# Mutational analysis of a nanobody designed against a BrnT family toxin

The starting design was a nanobody modelled against a bacterial BrnT family toxin, with CDR1 lying across the target's strands and CDR3 running from a strand edge to a helix near the C-terminus.

Target sequence: MIENGYIDFEWDECKAAINAEKHGVSFEAAADAFSDPYARVVPNGKHSDYEERFFLIGMDLESRVLTVCHCERRGGSTIRIISARKSTRTEEREYWRYRNE

Starting nanobody sequence: AVQLQASGGGFVQPGGSLRLSCAASGFISRLMPLGWFRQAPGKEREFVSAINGFNGITYYADSVKGRFTISRDNSKNTVYLQMNSLRAEDTATYYCAASNWMLIRAKGFVYWGQGTQVTVSS

Computed backbone of the complex, before any changes:
Amino acid sequence: MIENGYIDFEWDECKAAINAEKHGVSFEAAADAFSDPYARVVPNGKHSDYEERFFLIGMDLESRVLTVCHCERRGGSTIRIISARKSTRTEEREYWRYRNE
Amino acid sequence: AVQLQASGGGFVQPGGSLRLSCAASGFISRLMPLGWFRQAPGKEREFVSAINGFNGITYYADSVKGRFTISRDNSKNTVYLQMNSLRAEDTATYYCAASNWMLIRAKGFVYWGQGTQVTVSS
Repeated sequence: MIENGYIDFEWDECKAAINAEKHGVSFEAAADAFSDPYARVVPNGKHSDYEERFFLIGMDLESRVLTVCHCERRGGSTIRIISARKSTRTEEREYWRYRNE
Repeated sequence: AVQLQASGGGFVQPGGSLRLSCAASGFISRLMPLGWFRQAPGKEREFVSAINGFNGITYYADSVKGRFTISRDNSKNTVYLQMNSLRAEDTATYYCAASNWMLIRAKGFVYWGQGTQVTVSS
């Protein structure tokens, strides 16, 4: 069994399959976007009584800018991926604005 | 909202030590870097140190390398700054800040706490 070091990810496999069919983005690719040093984390503006959710806007290994909805588990040691999609034109523009200053 | 509460400042002689604490609360992700800046009277605020909560990588200004140590308690979203071998030039108001950008750069620090005063006097 191969461990990926210091980053733990989890997800629902059924949701991953639905997400890949609907958005063309695998949760494996979404996890890769967390390694983008230029990624930005945006808190969800709406609260959920069940968990805090965040959006990561970051580039995957295929050079797509993704928007990844996720939450933190086990005191923040595990990232649970909830959904992932290609970023909108506006989100991508904001990504490049931050990256370029 | 994100709230940052810095504490632990005080008076110390040169060569002494202090430990600053900063408790972060509200909607703060473990992915967001936490860091310390300082501002002496009449000077611009300057970067001191930061730590990425996801991978634990630390950064230090050249002026504090080897003397200051940043650490993070993931269970409490609390960051600490251990300051050893303090010098007069370390006198400043120290501010805790959080970044919404995983790359450690000053422009990414958009959440700021109230400062805590550190005074090093001979």

Numbering is sequential along each chain rather than by an antibody scheme. In CDR1, Ser29 and Arg30 hydrogen-bonded to target Glu72, while Leu31 sat among hydrophobic side chains. In CDR2, Phe54 touched target Ile7. In CDR3, Asn100, Met102 and Leu103 paired backbone to backbone with target Val41, Ala39 and Pro37, and Trp101 and Lys107 reached target Tyr98. All structures and effects on binding were computed, not measured.

## 1. Phe27 to His and Ser29 to Arg

Mutating Phe27 to His and Ser29 to Arg in CDR1 reduced predicted binding. His27 traded packing against target His47 and Glu52 for a hydrogen bond to Glu52. Arg29 formed a salt bridge with target Glu72 and a hydrogen bond to His70. These polar gains apparently did not offset lost packing or added bulk.

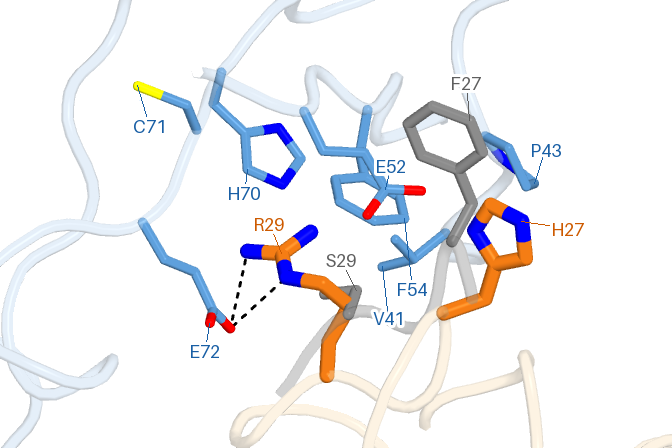
Phe27 to His and Ser29 to Arg near target Glu52, His70 and Glu72, with old side chains gray, new ones orange and target residues blue. The close-ups each come from a single predicted structure, whose polar contacts are dashed; the text follows the consensus of the predictions, so the two can differ.

## 2. Trp101 to Gly

With Trp101 changed to Gly in CDR3, predicted binding was essentially unchanged. Packing against target Tyr38 and Tyr98 largely disappeared, as did a hydrogen bond to the Tyr38 backbone. Binder Arg105 newly engaged target Tyr98, possibly compensating.

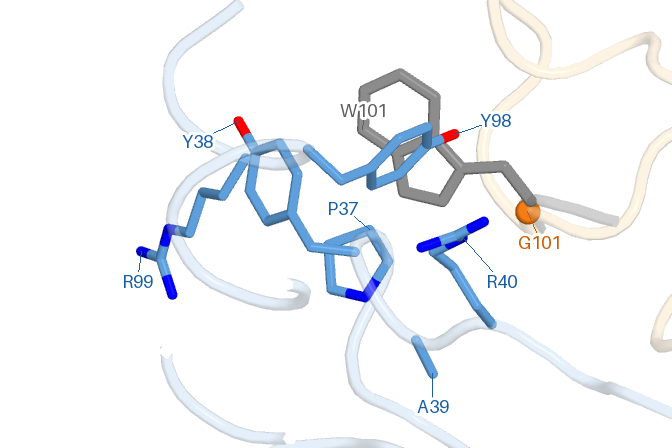
Trp101 to Gly beside target Tyr38, Arg40 and Tyr98.

## 3. Gly108 to Phe

Gly108 to Phe in CDR3 improved predicted binding, and this variant became the running best. Glycine had made no lasting contact, and the ring only grazed target Tyr98. The benefit may have been indirect, since binder Arg30 gained a salt bridge with target Glu72 and binder Phe54 reached target Phe9.

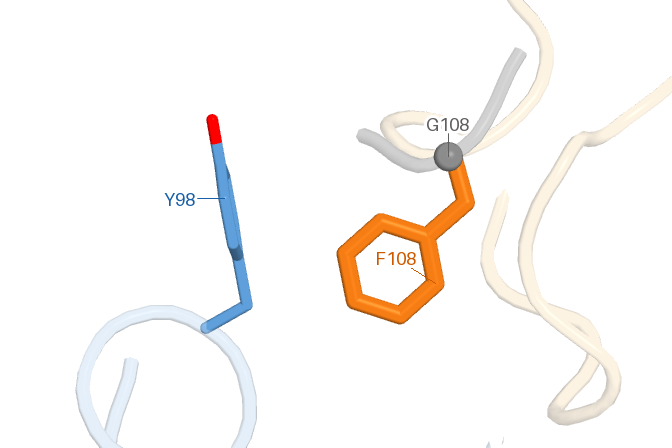
Gly108 to Phe beside target Tyr98.

## 4. Leu31 to His

The Leu31 to His variant was expected to be a far weaker binder. This CDR1 leucine had nestled among target Phe34, Val41, His70 and Ile79, whereas the variant could not be placed reliably. A polar ring probably suited this largely hydrophobic pocket poorly.

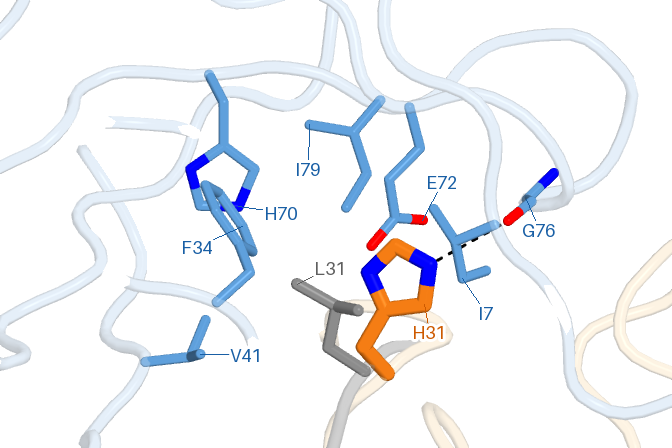
Leu31 to His among target Phe34, Val41, His70 and Ile79.

## 5. Asn100 to Gln and Ile104 to Pro

Together, Asn100 to Gln and Ile104 to Pro in CDR3 were predicted to stabilize the complex, and both were carried forward. The longer Gln100 kept the backbone pairing with target Val41 and added a hydrogen bond to Arg40. Neither residue at binder position 104 made steady contact, though proline may have stiffened the loop. Their contributions could not be separated.

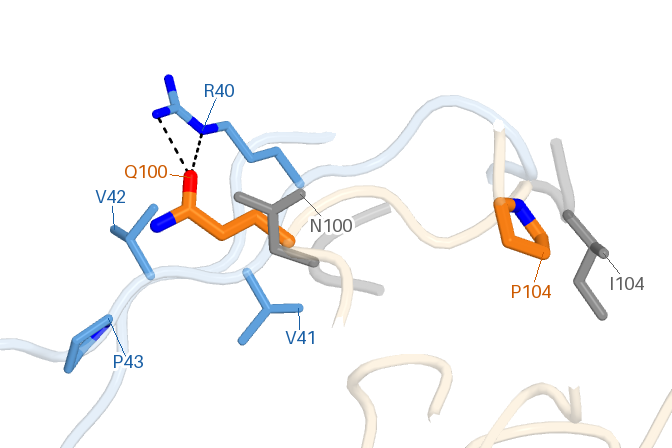
Asn100 to Gln and Ile104 to Pro with target Arg40, Val41 and Val42.

## 6. Ser29 to Val

For Ser29 to Val, predicted affinity was much lower. Serine had rested against target Phe54 and hydrogen-bonded to Glu72, but the variant had no dependable binding mode. Valine lacks the hydroxyl, and its branch may have crowded the site.

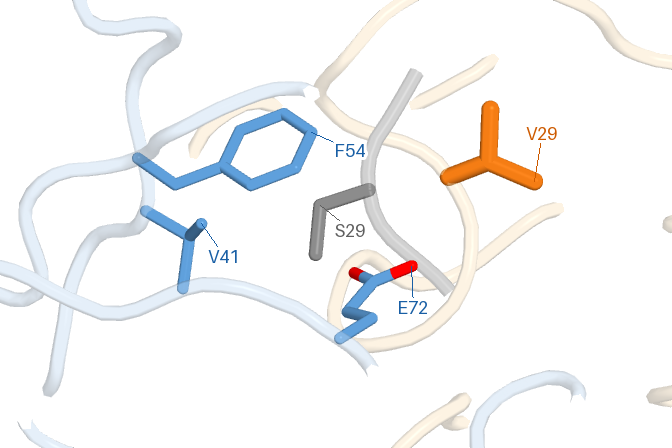
Ser29 to Val, laid onto the earlier design's pose, near target Val41, Phe54 and Glu72.

## 7. Trp101 to Ile

The Trp101 to Ile variant scored below the running best. Isoleucine still touched target Arg40 and Tyr98 and added Tyr38, but binder Leu31, Phe54 and Arg105 lost contacts. Because glycine had been tolerated in the starting design, a loop disturbed by the branched side chain seemed a likelier cause than ring loss alone.

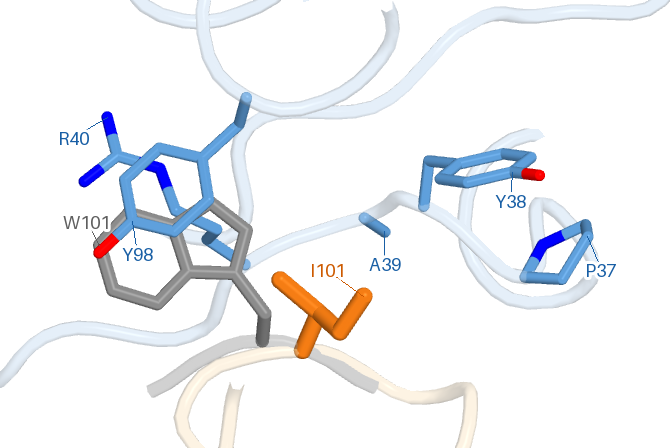
Trp101 to Ile beside target Tyr38, Arg40 and Tyr98.

## 8. Arg30 to Lys

Changing Arg30 to Lys in CDR1 was predicted to destabilize the complex. Lysine kept the backbone hydrogen bond to target Glu72 and lay against Gly75 and Gly76, but the salt bridge disappeared. Arginine's reach and broad guanidinium group appeared to matter beyond its charge.

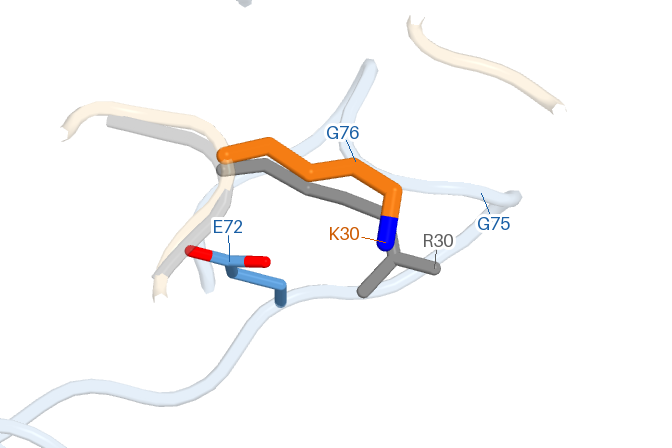
Arg30 to Lys near target Glu72, Gly75 and Gly76.

## 9. Phe54 to Val

Mutating binder Phe54 to Val in CDR2 left predicted binding about the same, and the running best was retained. The ring had touched target Ile7, Phe9, Phe34 and Ile79, whereas valine reached only Ile7. Either a small hydrophobic contact sufficed, or new contacts from binder Arg30 to target Gly75 and Gly76 compensated.

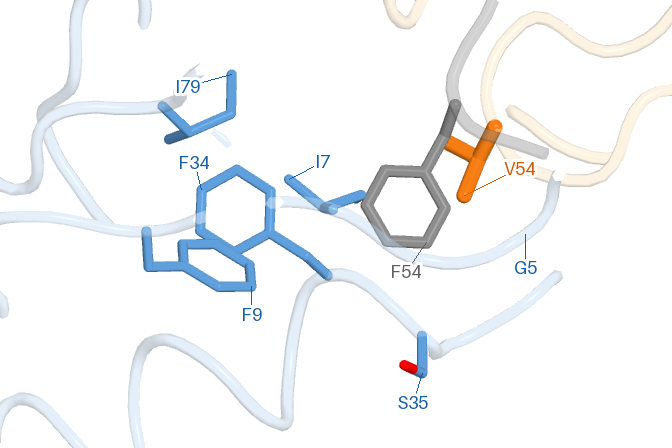
Binder Phe54 to Val near target Ile7, Phe9, Phe34 and Ile79.

## 10. Ser29 to Phe and Phe108 to Glu

Combining Ser29 to Phe with Phe108 to Glu sharply reduced predicted binding. The complex could not be modelled with confidence. The mutations removed the hydroxyl that bonded to target Glu72 and replaced the ring lying against target Tyr98 and Glu101 with a potentially repelled acid. Either could have been responsible.

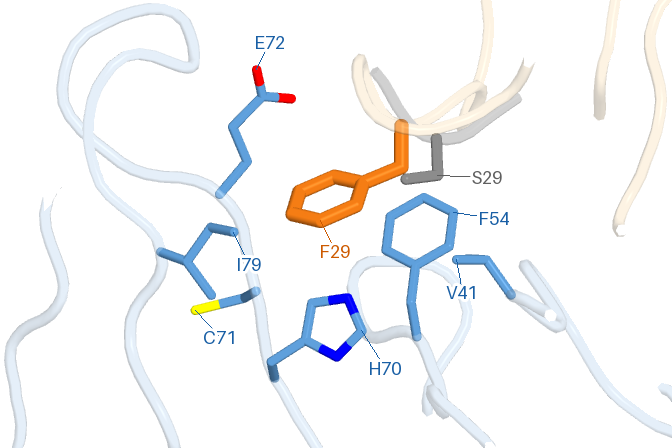
Ser29 to Phe near target Phe54, His70 and Glu72.

## 11. Ile57 to Leu

The Ile57 to Leu variant scored about level with the running best and was not kept. Neither side chain at this CDR2 position consistently touched the target.

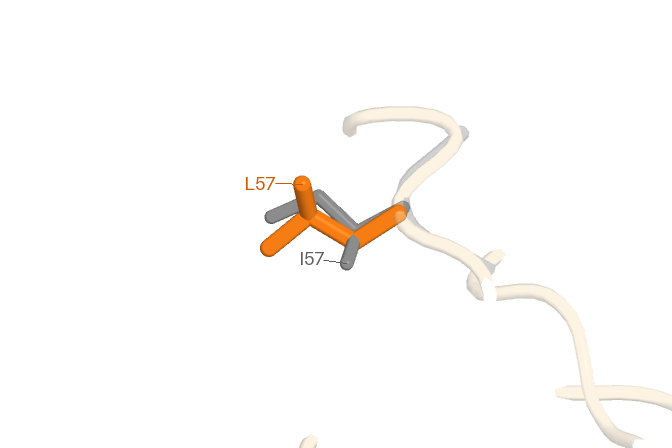
Ile57 to Leu, with no target residue close enough to be drawn.

## 12. Gln100 to Glu and Leu103 to Ile

Gln100 to Glu with Leu103 to Ile left predicted affinity similar, and neither was adopted. Glu100 formed a salt bridge with target Arg40. Ile103 lay against target Pro37 and Tyr38 but lacked leucine's backbone hydrogen bonds to Pro37 and Tyr98. Gains and losses within CDR3 may have cancelled.

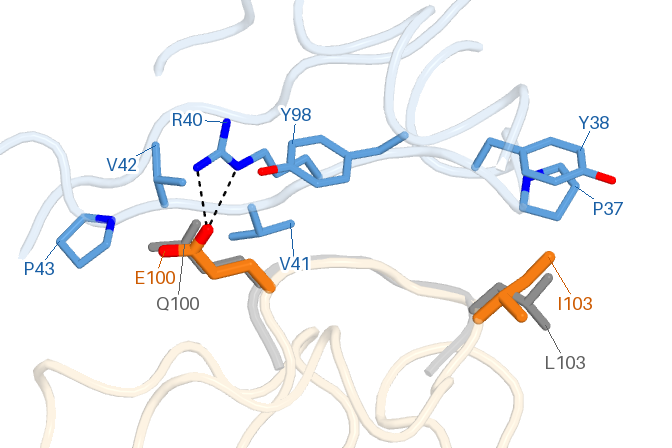
Gln100 to Glu and Leu103 to Ile near target Pro37, Tyr38, Arg40 and Tyr98.

## 13. Phe108 to Tyr

The Phe108 to Tyr variant was expected to be a stronger binder and became the running best. The ring stayed against target Tyr98 and Glu101, while a new hydrogen bond to Glu101 plausibly supplied the gain. Binder Arg30 also engaged target Gly75, and binder Trp101 reached target Tyr95.

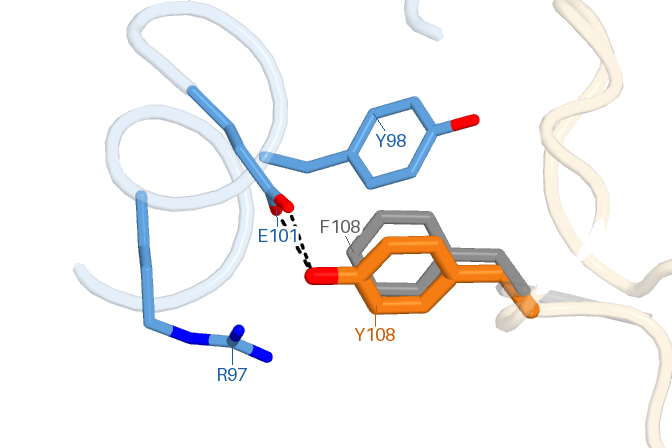
Phe108 to Tyr beside target Arg97, Tyr98 and Glu101.

## 14. Phe54 to Gln and Arg105 to Ile

With binder Phe54 changed to Gln and Arg105 to Ile, predicted affinity was lower. Gln54 exchanged packing against target Ile7, Phe34 and Ser35 for a hydrogen bond to the Phe34 backbone. Ile105 merely brushed target Tyr98, which arginine had both packed against and hydrogen-bonded. Binder Leu103 also lost its pairing with target Pro37. Neither mutation was tested alone.

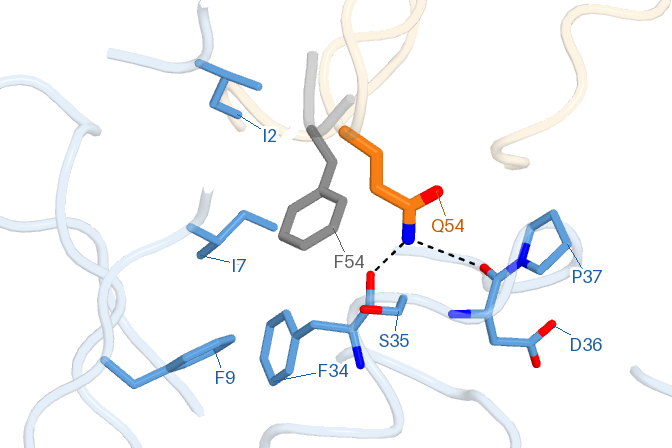
Binder Phe54 to Gln near target Ile7, Phe34 and Ser35.

## 15. Tyr108 to Ile

Tyr108 to Ile was predicted to destabilize the complex greatly. Isoleucine still touched target Tyr98 but lost the packing and hydrogen bond to Glu101. Binder Lys107 lost its salt bridge and Arg105 its hydrogen bond, suggesting that the aromatic residue had helped position this stretch of CDR3.

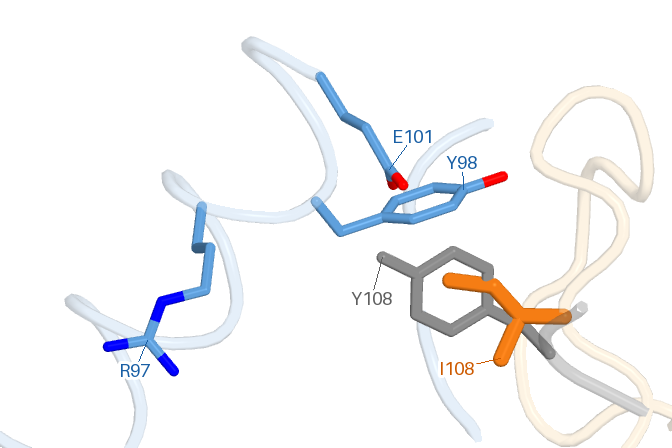
Tyr108 to Ile beside target Arg97, Tyr98 and Glu101.

## 16. Ser29 to Arg and Tyr111 to Leu

The variant pairing Ser29 to Arg with Tyr111 to Leu scored far below the running best. Arg29 gained a salt bridge with target Glu52, but target Glu72 lost both the serine hydrogen bond and its salt bridge with binder Arg30. In CDR3, Leu111 gave up only a glancing contact with target Pro43.

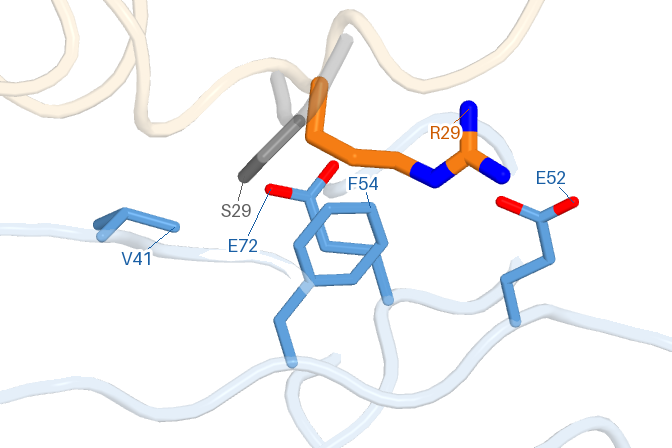
Ser29 to Arg near target Glu52, Phe54 and Glu72.

## 17. Ser29 to Arg

Ser29 to Arg alone greatly reduced predicted binding, so a large drop did not require the mutation at position 111. Arginine lay against target Phe54 and Glu72 without replacing serine's hydrogen bond, and binder Arg30 again lost its salt bridge. The bulkier side chain probably displaced its neighbour.

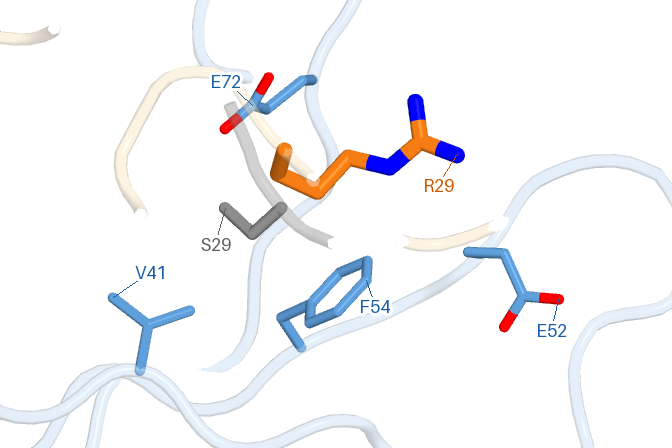
Ser29 to Arg with target Val41, Glu52, Phe54 and Glu72.

## Final design and preferences of the target

The best design overall was variant 13, which carried Asn100 to Gln, Ile104 to Pro and Gly108 to Tyr. It scored far above the starting design, and its interface was predicted with confidence.

Final nanobody sequence: AVQLQASGGGFVQPGGSLRLSCAASGFISRLMPLGWFRQAPGKEREFVSAINGFNGITYYADSVKGRFTISRDNSKNTVYLQMNSLRAEDTATYYCAASQWMLPRAKYFVYWGQGTQVTVSS

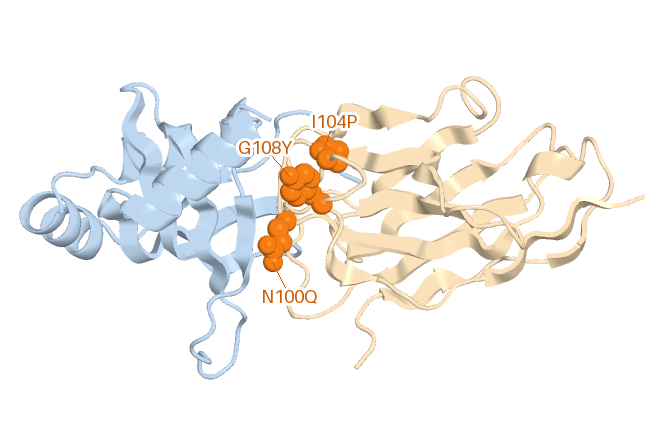
The final complex, with the target pale blue, the binder pale orange and side chains that differ from the start as orange spheres.

In CDR1, the predictions favored a small hydrogen-bonding serine at 29 and arginine at 30, both engaging target Glu72, with leucine at 31 in the hydrophobic pocket. In CDR3, they favored Gln100 and Pro104 as a pair, in a loop whose backbone bonded to target Pro37, Ala39 and Val41. They also favored an aromatic residue at 108, preferably tyrosine, which joined binder Arg105 and Lys107 in holding target Tyr98 and Glu101.

The binder tolerated Val54, Leu57, Gly101 and the combination of Glu100 with Ile103, without predicted gain. The predictions argued most strongly against larger side chains at 29, histidine at 31 and isoleucine at 108. They also disfavored lysine at 30, isoleucine at 101, and Gln54 combined with Ile105.